# Shaping a nanobody against a HicB family antitoxin

The target is a type II toxin-antitoxin system HicB family antitoxin from Chitinophagaceae.

Target sequence: MKKKPLIVVVEASSTGFGTWSEDLPGITGYAKTIPEAKKDFADALQAVLDVNAEEGTPDPALNDGNFEYIYKYDLPSIFAHFGMLDVTNFAKRIGLNASLLRQYKAGLAIASERQKKRIEKGLHDLGQELLNVRL

Starting nanobody: QVQLQESGGGLVQAGGSLRLSCAASGTSVSTNASGWYRQAPGKEREFVAAINVLGSTDYADSVKGRFTISRDNAKNTVYLQMNSLKPEDTAVYYCAVSERHFGGRRYTFYWGQGTQVTVSS

The predicted pose of the binder on its target:
């Protein structure tokens, strides 16, 4: 069975992180850490698959759980996950206003798709530099 | 239905301190992001400070080290402690709350009416 891409959104909340997908609206995860929230989403999907198998009511939309997870983070959750990043220095690196980036991180402003791609490219460029580090 | 009521503004000498309060009703500061903004005469409203849903704080560079945002979940109130005030801090200060809706897909932003802070030299 062919793996199907599944976009799973990671969102910060007051008590942890939520995981959910527009493609599977009845399945959510929640935990205090991002890795645990991802696992909780996968466990919730498996629980639905198990119930459906017991009842003989398979749901083709669930693709028998055969998904390739593609995680998309809201901006508060990505900066919580990479909390070692200095916001002012990162904003300067990518040509973004630092106060605006702080508002995105806080959830007080909504980044456009263009701004999200700028932030994403900055993260990817940093990742490539990190891979090239020699000590 | 959501209301944000600022208080604590006033006239203060340079170097002085003020504490602003933002009492919220119809929304919860414990589960939503909150912030302070300010607008000086003839200028655009600018970001001052934020406290996110995780309780993490952030500040505009111009106020960092002098201002502290906090919240009291039991009183449903957000605070801005302003120390070492300068004449350039003179502005109307606005409280904002970013309310998350079920699923976290939509946000509604609420603003208070503002409180005047005037710093004399």
């Amino acid at each position: 069975m062919k793996k199907k891409p599944l976009i799973v959104v990671v969102e910060a909340s007051s008590t942890g992180f939520g995981t959910w997908s527009e493609d599977l609206p009845g399945i959510t995860g929640y935990a205090k850490t991002i890795p645990e929230a991802k696992k909780d989403f996968a466990d919730a999907l498996q629980a639905v698959l198990d119930v459906n198998a017991e009842e003989g009511t398979p749901d083709p939309a669930l693709n028998d759980g055969n998904f390739e997870y593609i995680y998309k983070y809201d901006l508060p959750s990505i900066f919580a996950h990479f909390g070692m990043l200095d916001v002012t220095n990162f904003a300067k690196r990518i040509g973004l206003n630092a106060s605006l980036l702080r508002q995105y991180k806080a959830g007080l402003a909504i980044a456009s798709e263009r701004q999200k791609k700028r932030i994403e490219k900055g993260l990817h460029d940093l990742g490539q530099e990190l891979l090239n580090v020699r000590l | 239905q959501v209301q944000l009521q600022e208080s604590g503004g006033g006239l203060v000498q340079a170097g002085g301190s003020l504490r602003l309060s933002c009492a919220a009703s119809g929304t919860s500061v414990s589960t939503n992001a909150s912030g302070w903004y300010r607008q000086a005469p003839g200028k655009e409203r600018e970001f001052v400070a934020a406290i996110n849903v995780l309780g993490s704080t952030d500040y505009a560079d111009s106020v960092k080290g002098r201002f502290t945002i906090s919240r009291d979940n039991a009183k449903n109130t957000v605070y801005l402690q302003m120390n070492s005030l300068k004449p350039e801090d003179t502005a109307v200060y606005y409280c904002a709350v970013s309310e998350r809706h079920f699923g976290g897909r939509r946000y509604t932003f609420y603003w208070g009416q503002g409180t005047q802070v005037t710093v004399s030299s």

The site on the target includes a strand region around E11, A12 and F17, a helix bearing R102, Q103, K105 and A106, and a largely nonpolar loop from G107 to I110. Numbering runs sequentially along each chain, without an antibody numbering scheme.

All structures and binding outcomes here are computed rather than measured. Each step mutates the incumbent, the best binder so far, and is compared with it.

## CDR3 and CDR2 at the strand and helix

Step 1. Binder R100 forms a salt bridge with target E11 and a hydrogen bond to the A12 backbone. What does R100Y do?

Prediction: Modelled binding is about the same, and the incumbent stays. Tyrosine rests against target E11, perhaps making up for the lost polar bonds.

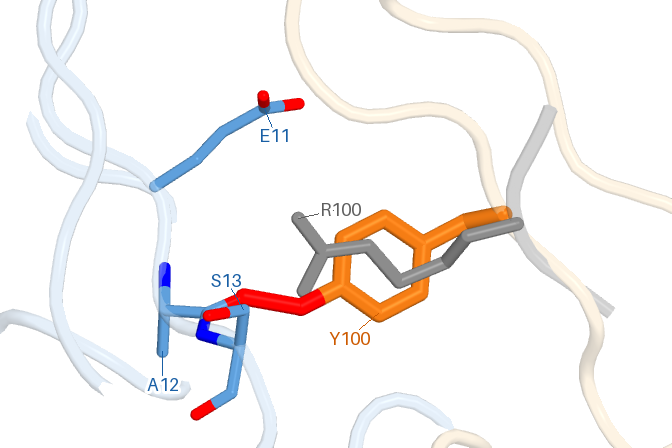
R100Y beside target E11, A12 and S13, with the old side chain gray, the new one orange and target residues blue. These views use one predicted model apiece and draw its polar contacts as dashes; the text goes by what most predictions agree on, which may be fewer bonds.

Step 2. Binder N52 lies against target A106. How does N52G fare?

Prediction: It is expected to enhance affinity and is kept. Glycine hardly reaches A106, but binder V53 gains a backbone hydrogen bond to that residue and trades packing on target A12 and S13 for P76. Removing the side chain probably lets CDR2 settle closer to the helix.

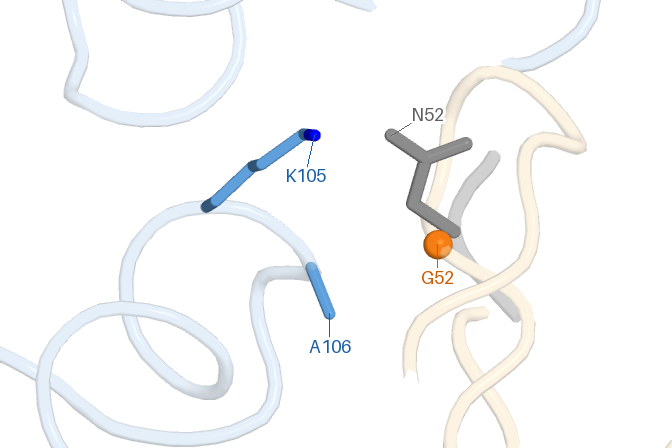
N52G with target K105 and A106.

Step 3. Binder V53 now touches target P76 and makes backbone hydrogen bonds with S14 and A106. What follows from V53L?

Prediction: The variant is predicted to bind more tightly and becomes the incumbent. Leucine gives up target S14 and P76 but keeps the A106 bond and packs against A12 and S13. Its extra length seems to let one residue engage both strand and helix.

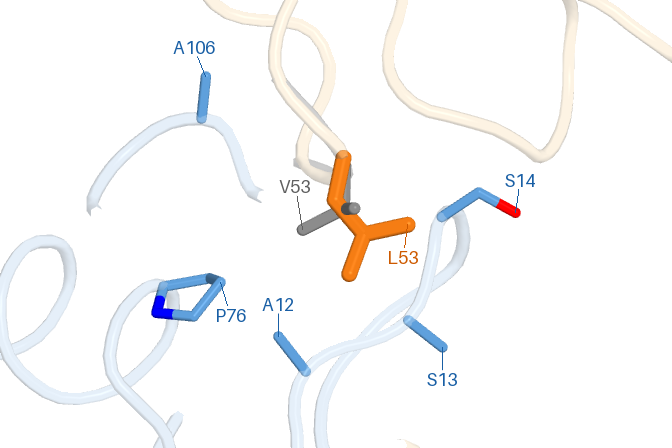
V53L among target A12, S13, S14, P76 and A106.

Step 4. Binder T31 grazes target S14, while binder D58 lies against target R102 and forms salt bridges with R102 and K105. What do T31N and D58Q do together?

Prediction: The pair is far less likely to bind, by the model, and is dropped. No reliable pose emerges. Losing the negative charge beside two basic residues is a plausible cause, though neither mutation is isolated.

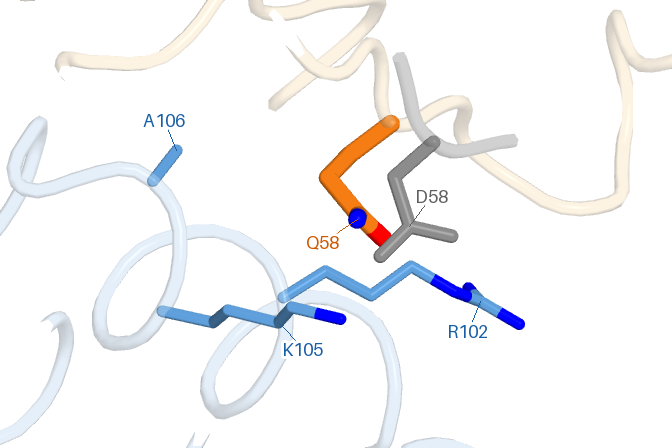
D58Q with target R102, K105 and A106.

Step 5. Binder L53 contacts target A12, S13 and A106, and binder R100 now pairs with target E11 and D74. What about L53Q with R100K?

Prediction: The predicted effect is strongly negative, so the incumbent stands. The binder cannot be placed with confidence. Lysine preserves a charge whereas glutamine makes a nonpolar side chain polar, so suspicion falls on L53Q.

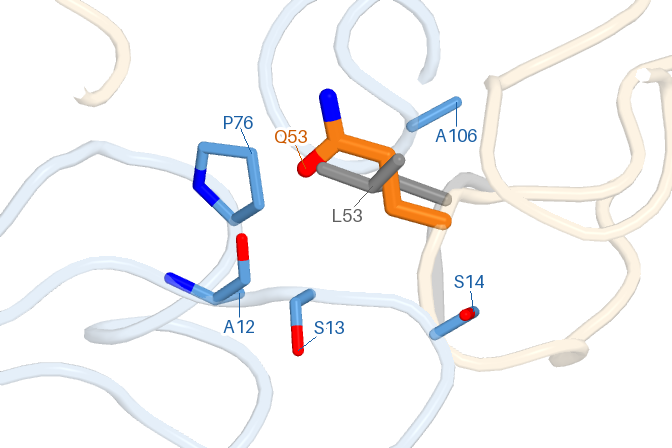
L53Q among target A12, S13, S14, P76 and A106.

## CDR3 along the strands and loop

Step 6. The backbone of binder G104 hydrogen-bonds to target E11. How does G104L compare?

Prediction: The predicted effect is neutral, and glycine stays. Leucine finds no lasting target contact, which suggests that this hydrogen bond is dispensable.

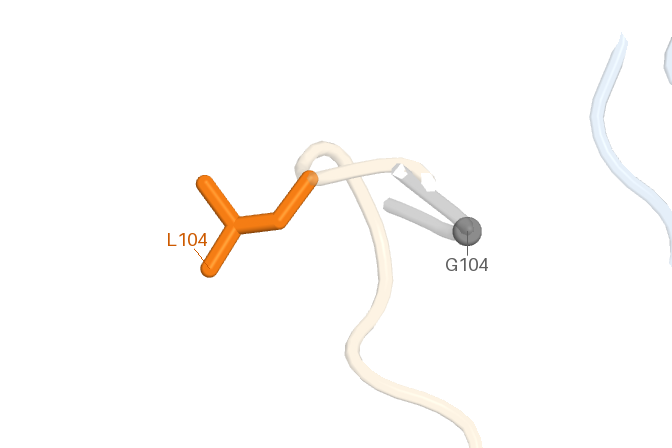
G104L, with the old binder laid onto the new pose and no target residue near enough to draw.

Step 7. Binder R100 forms salt bridges with target E11 and D74. What does R100K do alone?

Prediction: This design is predicted to bind better and takes over as incumbent. Lysine keeps both bridges and also packs against E11, perhaps because its smaller charged tip fits more easily. The result further implicates L53Q in step 5.

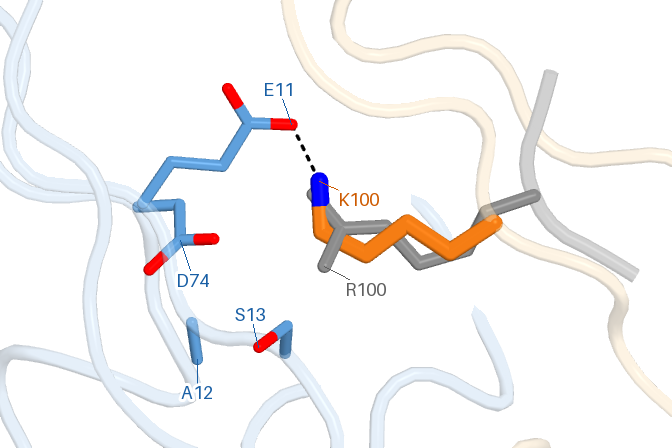
R100K with target E11, A12, S13 and D74.

Step 8. Binder Y107 leans on target I110. What is the effect of Y107V?

Prediction: It is expected to reduce affinity and is discarded. Valine still touches I110, and binder L54 gains target P76, but binder F109 loses its own I110 contact. The tyrosine ring may help organize packing over this loop.

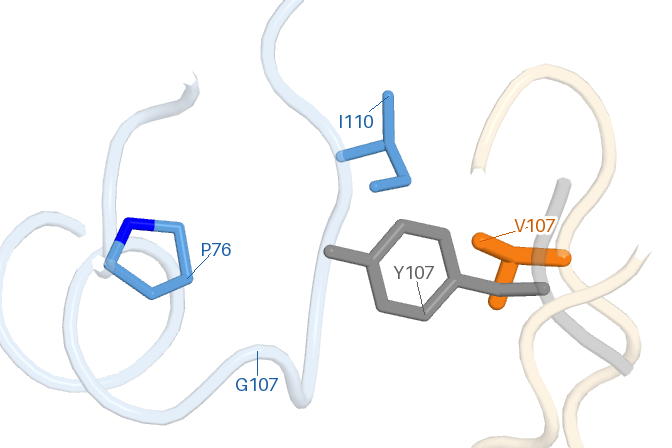
Y107V near target P76, G107 and I110.

## The CDRs around target A106 and W20

Step 9. Binder G52 just brushes target A106, while binder R105 packs against target W20 and forms a salt bridge with E22. How do G52M and R105Q fare?

Prediction: The variant is predicted to bind more weakly, and neither mutation is kept. Methionine meets target K105 and A106, while glutamine touches target D74 and bonds to E11 through its backbone. However, binder D58 loses its bridge to target K105, and binder F47 loses target S99. Crowding at the helix or loss of the arginine contacts could be responsible.

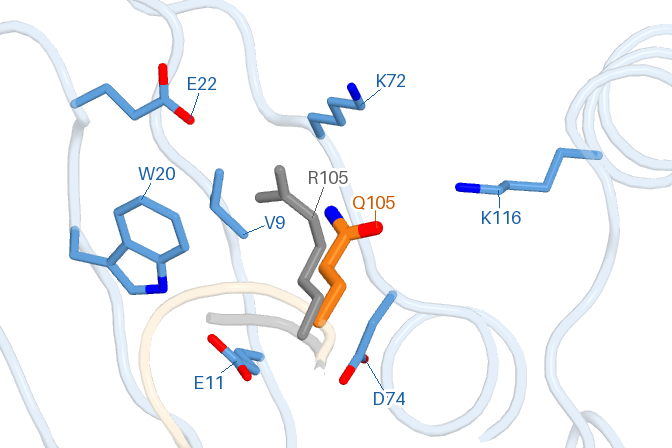
R105Q with target residues including E11, W20, E22 and D74.

Step 10. Binder A33 touches target L108, and binder L53 spans target A12, S13 and A106. What happens with A33L and L53N?

Prediction: Binding is predicted to be far worse, so the incumbent remains. With no dependable pose, contacts cannot explain why. Added bulk at 33, polarity at 53 or both may be to blame.

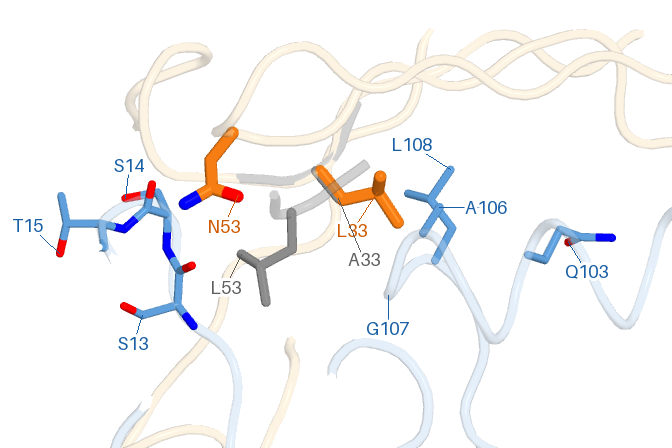
L53N and A33L laid onto the earlier design's pose, near target S13, S14, Q103, A106 and L108.

Step 11. The backbone of binder G103 bonds to target E11, and binder R105 contacts target W20 and E22. What results from G103R with R105S?

Prediction: The predicted effect is positive, and both are carried forward. Binder R103 now packs against target W20 and hydrogen-bonds to the P25 backbone, while the serine only skims target E11, D74 and I110. Arginine's flat charged group suits aromatic rings and may be better placed at 103, but neither mutation can be credited alone.

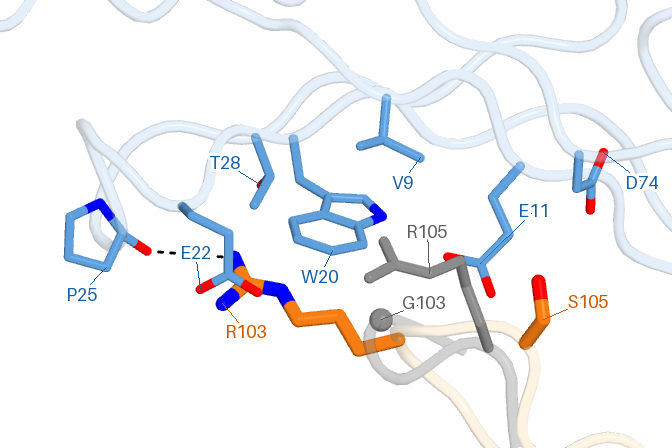
G103R and R105S with target residues including E11, W20, E22 and P25.

Step 12. Binder S105 has only glancing contact with target E11, D74 and I110. What does S105G do?

Prediction: Expected affinity is essentially unchanged, and serine stays. Glycine adds a backbone hydrogen bond to target E11, apparently with little net benefit.

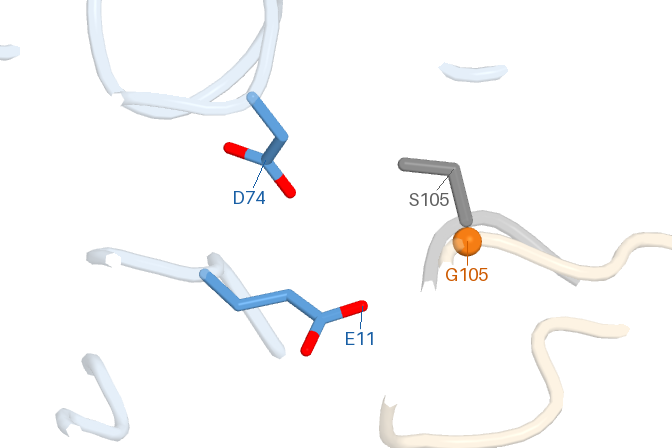
S105G beside target E11 and D74.

## CDR2 and CDR3 across the site

Step 13. Binder L54 nestles against target A12 and F17. How does L54R compare?

Prediction: It is predicted to bind worse and is set aside. Arginine keeps both contacts and adds hydrogen bonds to the target backbone at S13 and G16, yet binder F47, Y59 and D61 all lose interactions with target R102. The new bonds may come at the cost of shifting the binder on the helix.

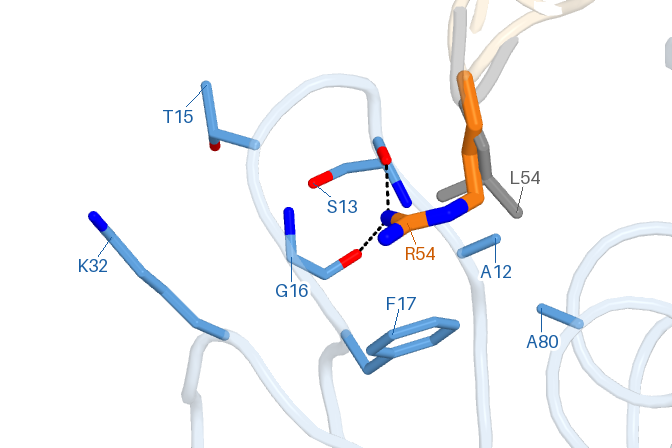
L54R with target residues including A12, S13, G16 and F17.

Step 14. Binder G104 bonds to target E11 through its backbone, and binder S105 grazes target E11, D74 and I110. What if G104L and S105G are combined?

Prediction: Modelled binding holds about level, leaving the incumbent in place. Neither new residue contacts the target consistently, while binder F102 gains packing against target E11. This stretch of CDR3 appears adaptable.

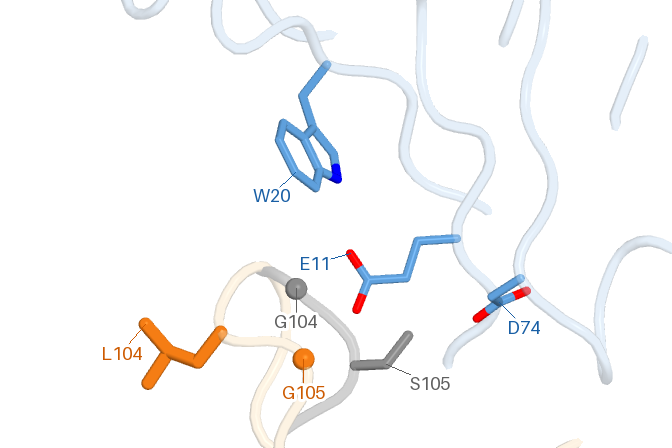
G104L and S105G with target E11, W20 and D74.

Step 15. Binder D58 rests on target R102 and pairs with the charges of R102 and K105. What follows from D58G?

Prediction: The mutation is expected to reduce affinity, so aspartate stays. Glycine scarcely reaches R102 and both salt bridges vanish, supporting the idea that this basic patch favors an acidic partner.

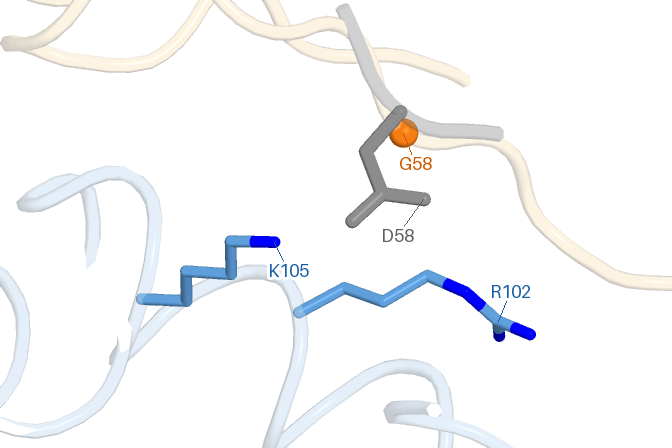
D58G facing target R102 and K105.

Step 16. Binder L53 packs against target A12 and S13 and shares a backbone hydrogen bond with A106. How does L53G fare?

Prediction: It is predicted to bind far more weakly and is rejected. Glycine merely brushes target S14. Binder T31 gains packing there, but binder L54 loses target A12 and binder K100 loses its bridge to target E11. Leucine probably anchors contacts beyond its own.

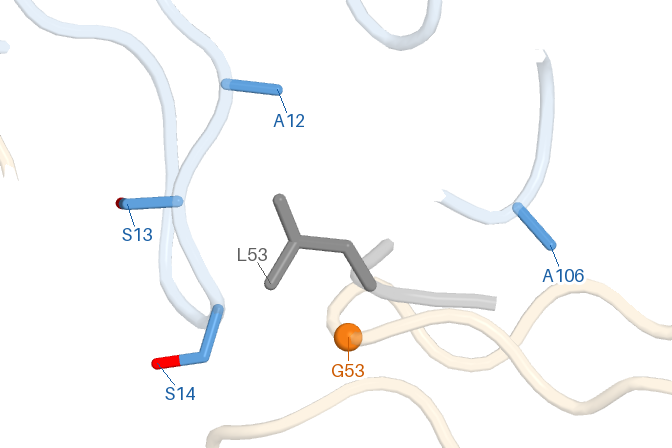
L53G with target A12, S13, S14 and A106.

Step 17. Binder D58 bridges target R102 and K105, and binder F109 covers target L108, A109 and I110. What do D58W and F109L do?

Prediction: The predicted effect is strongly negative, and both are dropped. Tryptophan touches R102 without salt bridges, and leucine hardly reaches L108. Binder L53 gains target P76, but binder F47 loses target S99 and R102, and binder Y59 loses its bond to R102. Both the helix and loop patches seem to suffer, though each mutation's share is unknown.

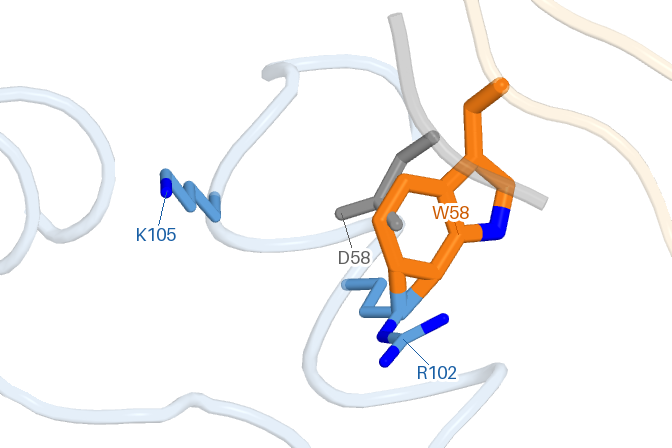
D58W beside target R102 and K105.

Step 18. Binder G52 makes only faint contact with target A106. What is the effect of G52W?

Prediction: By the model, the variant is much less likely to bind, and glycine is retained. No trustworthy pose results. The large ring probably keeps CDR2 from approaching the helix, consistent with steps 2 and 9.

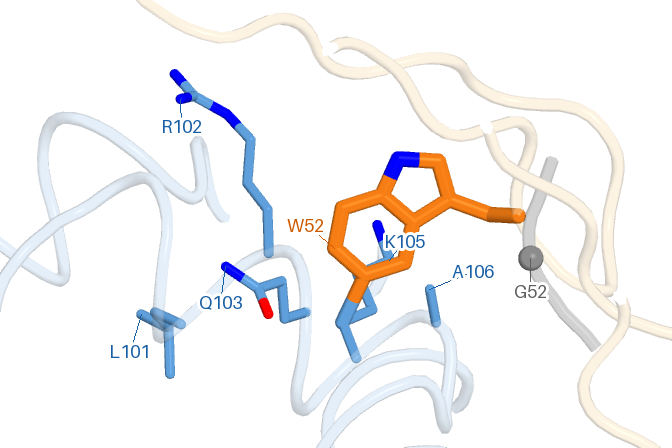
G52W with target L101, R102, Q103, K105 and A106.

## The whole interface

The best design is the incumbent from step 11, carrying N52G, V53L, R100K, G103R and R105S. It is predicted to bind far better than the starting nanobody, with a confidently modelled interface.

Final sequence: QVQLQESGGGLVQAGGSLRLSCAASGTSVSTNASGWYRQAPGKEREFVAAIGLLGSTDYADSVKGRFTISRDNAKNTVYLQMNSLKPEDTAVYYCAVSEKHFRGSRYTFYWGQGTQVTVSS

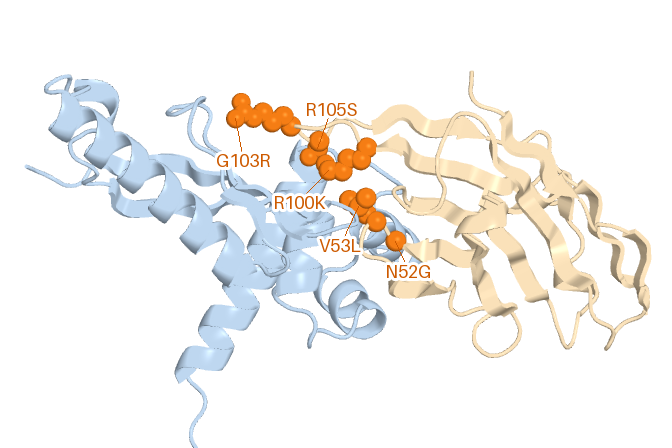
The final complex, with the target pale blue, the binder pale orange and side chains that differ from the start as orange spheres.

At the target helix, the predictions favor glycine at binder position 52 and an acidic residue at 58, facing target R102 and K105. Binder Y37, F47, Y59 and D61 also contact this helix, though none was varied. Leucines are favored at binder 53 and 54, against target A12, S13 and F17.

In CDR3, the predictions favor lysine at 100 beside target E11, and arginine at 103 on target W20 together with serine at 105. Aromatic rings at binder 107 and 109 appear to suit the nonpolar target loop, with direct evidence only for 107. Binder positions 104 and 105 tolerate some variation.

The predictions argue against bulk at binder 52, glycine or probably a polar residue at 53, loss of charge at 58, and new hydrogen bonds that come at the expense of the contacts around target R102.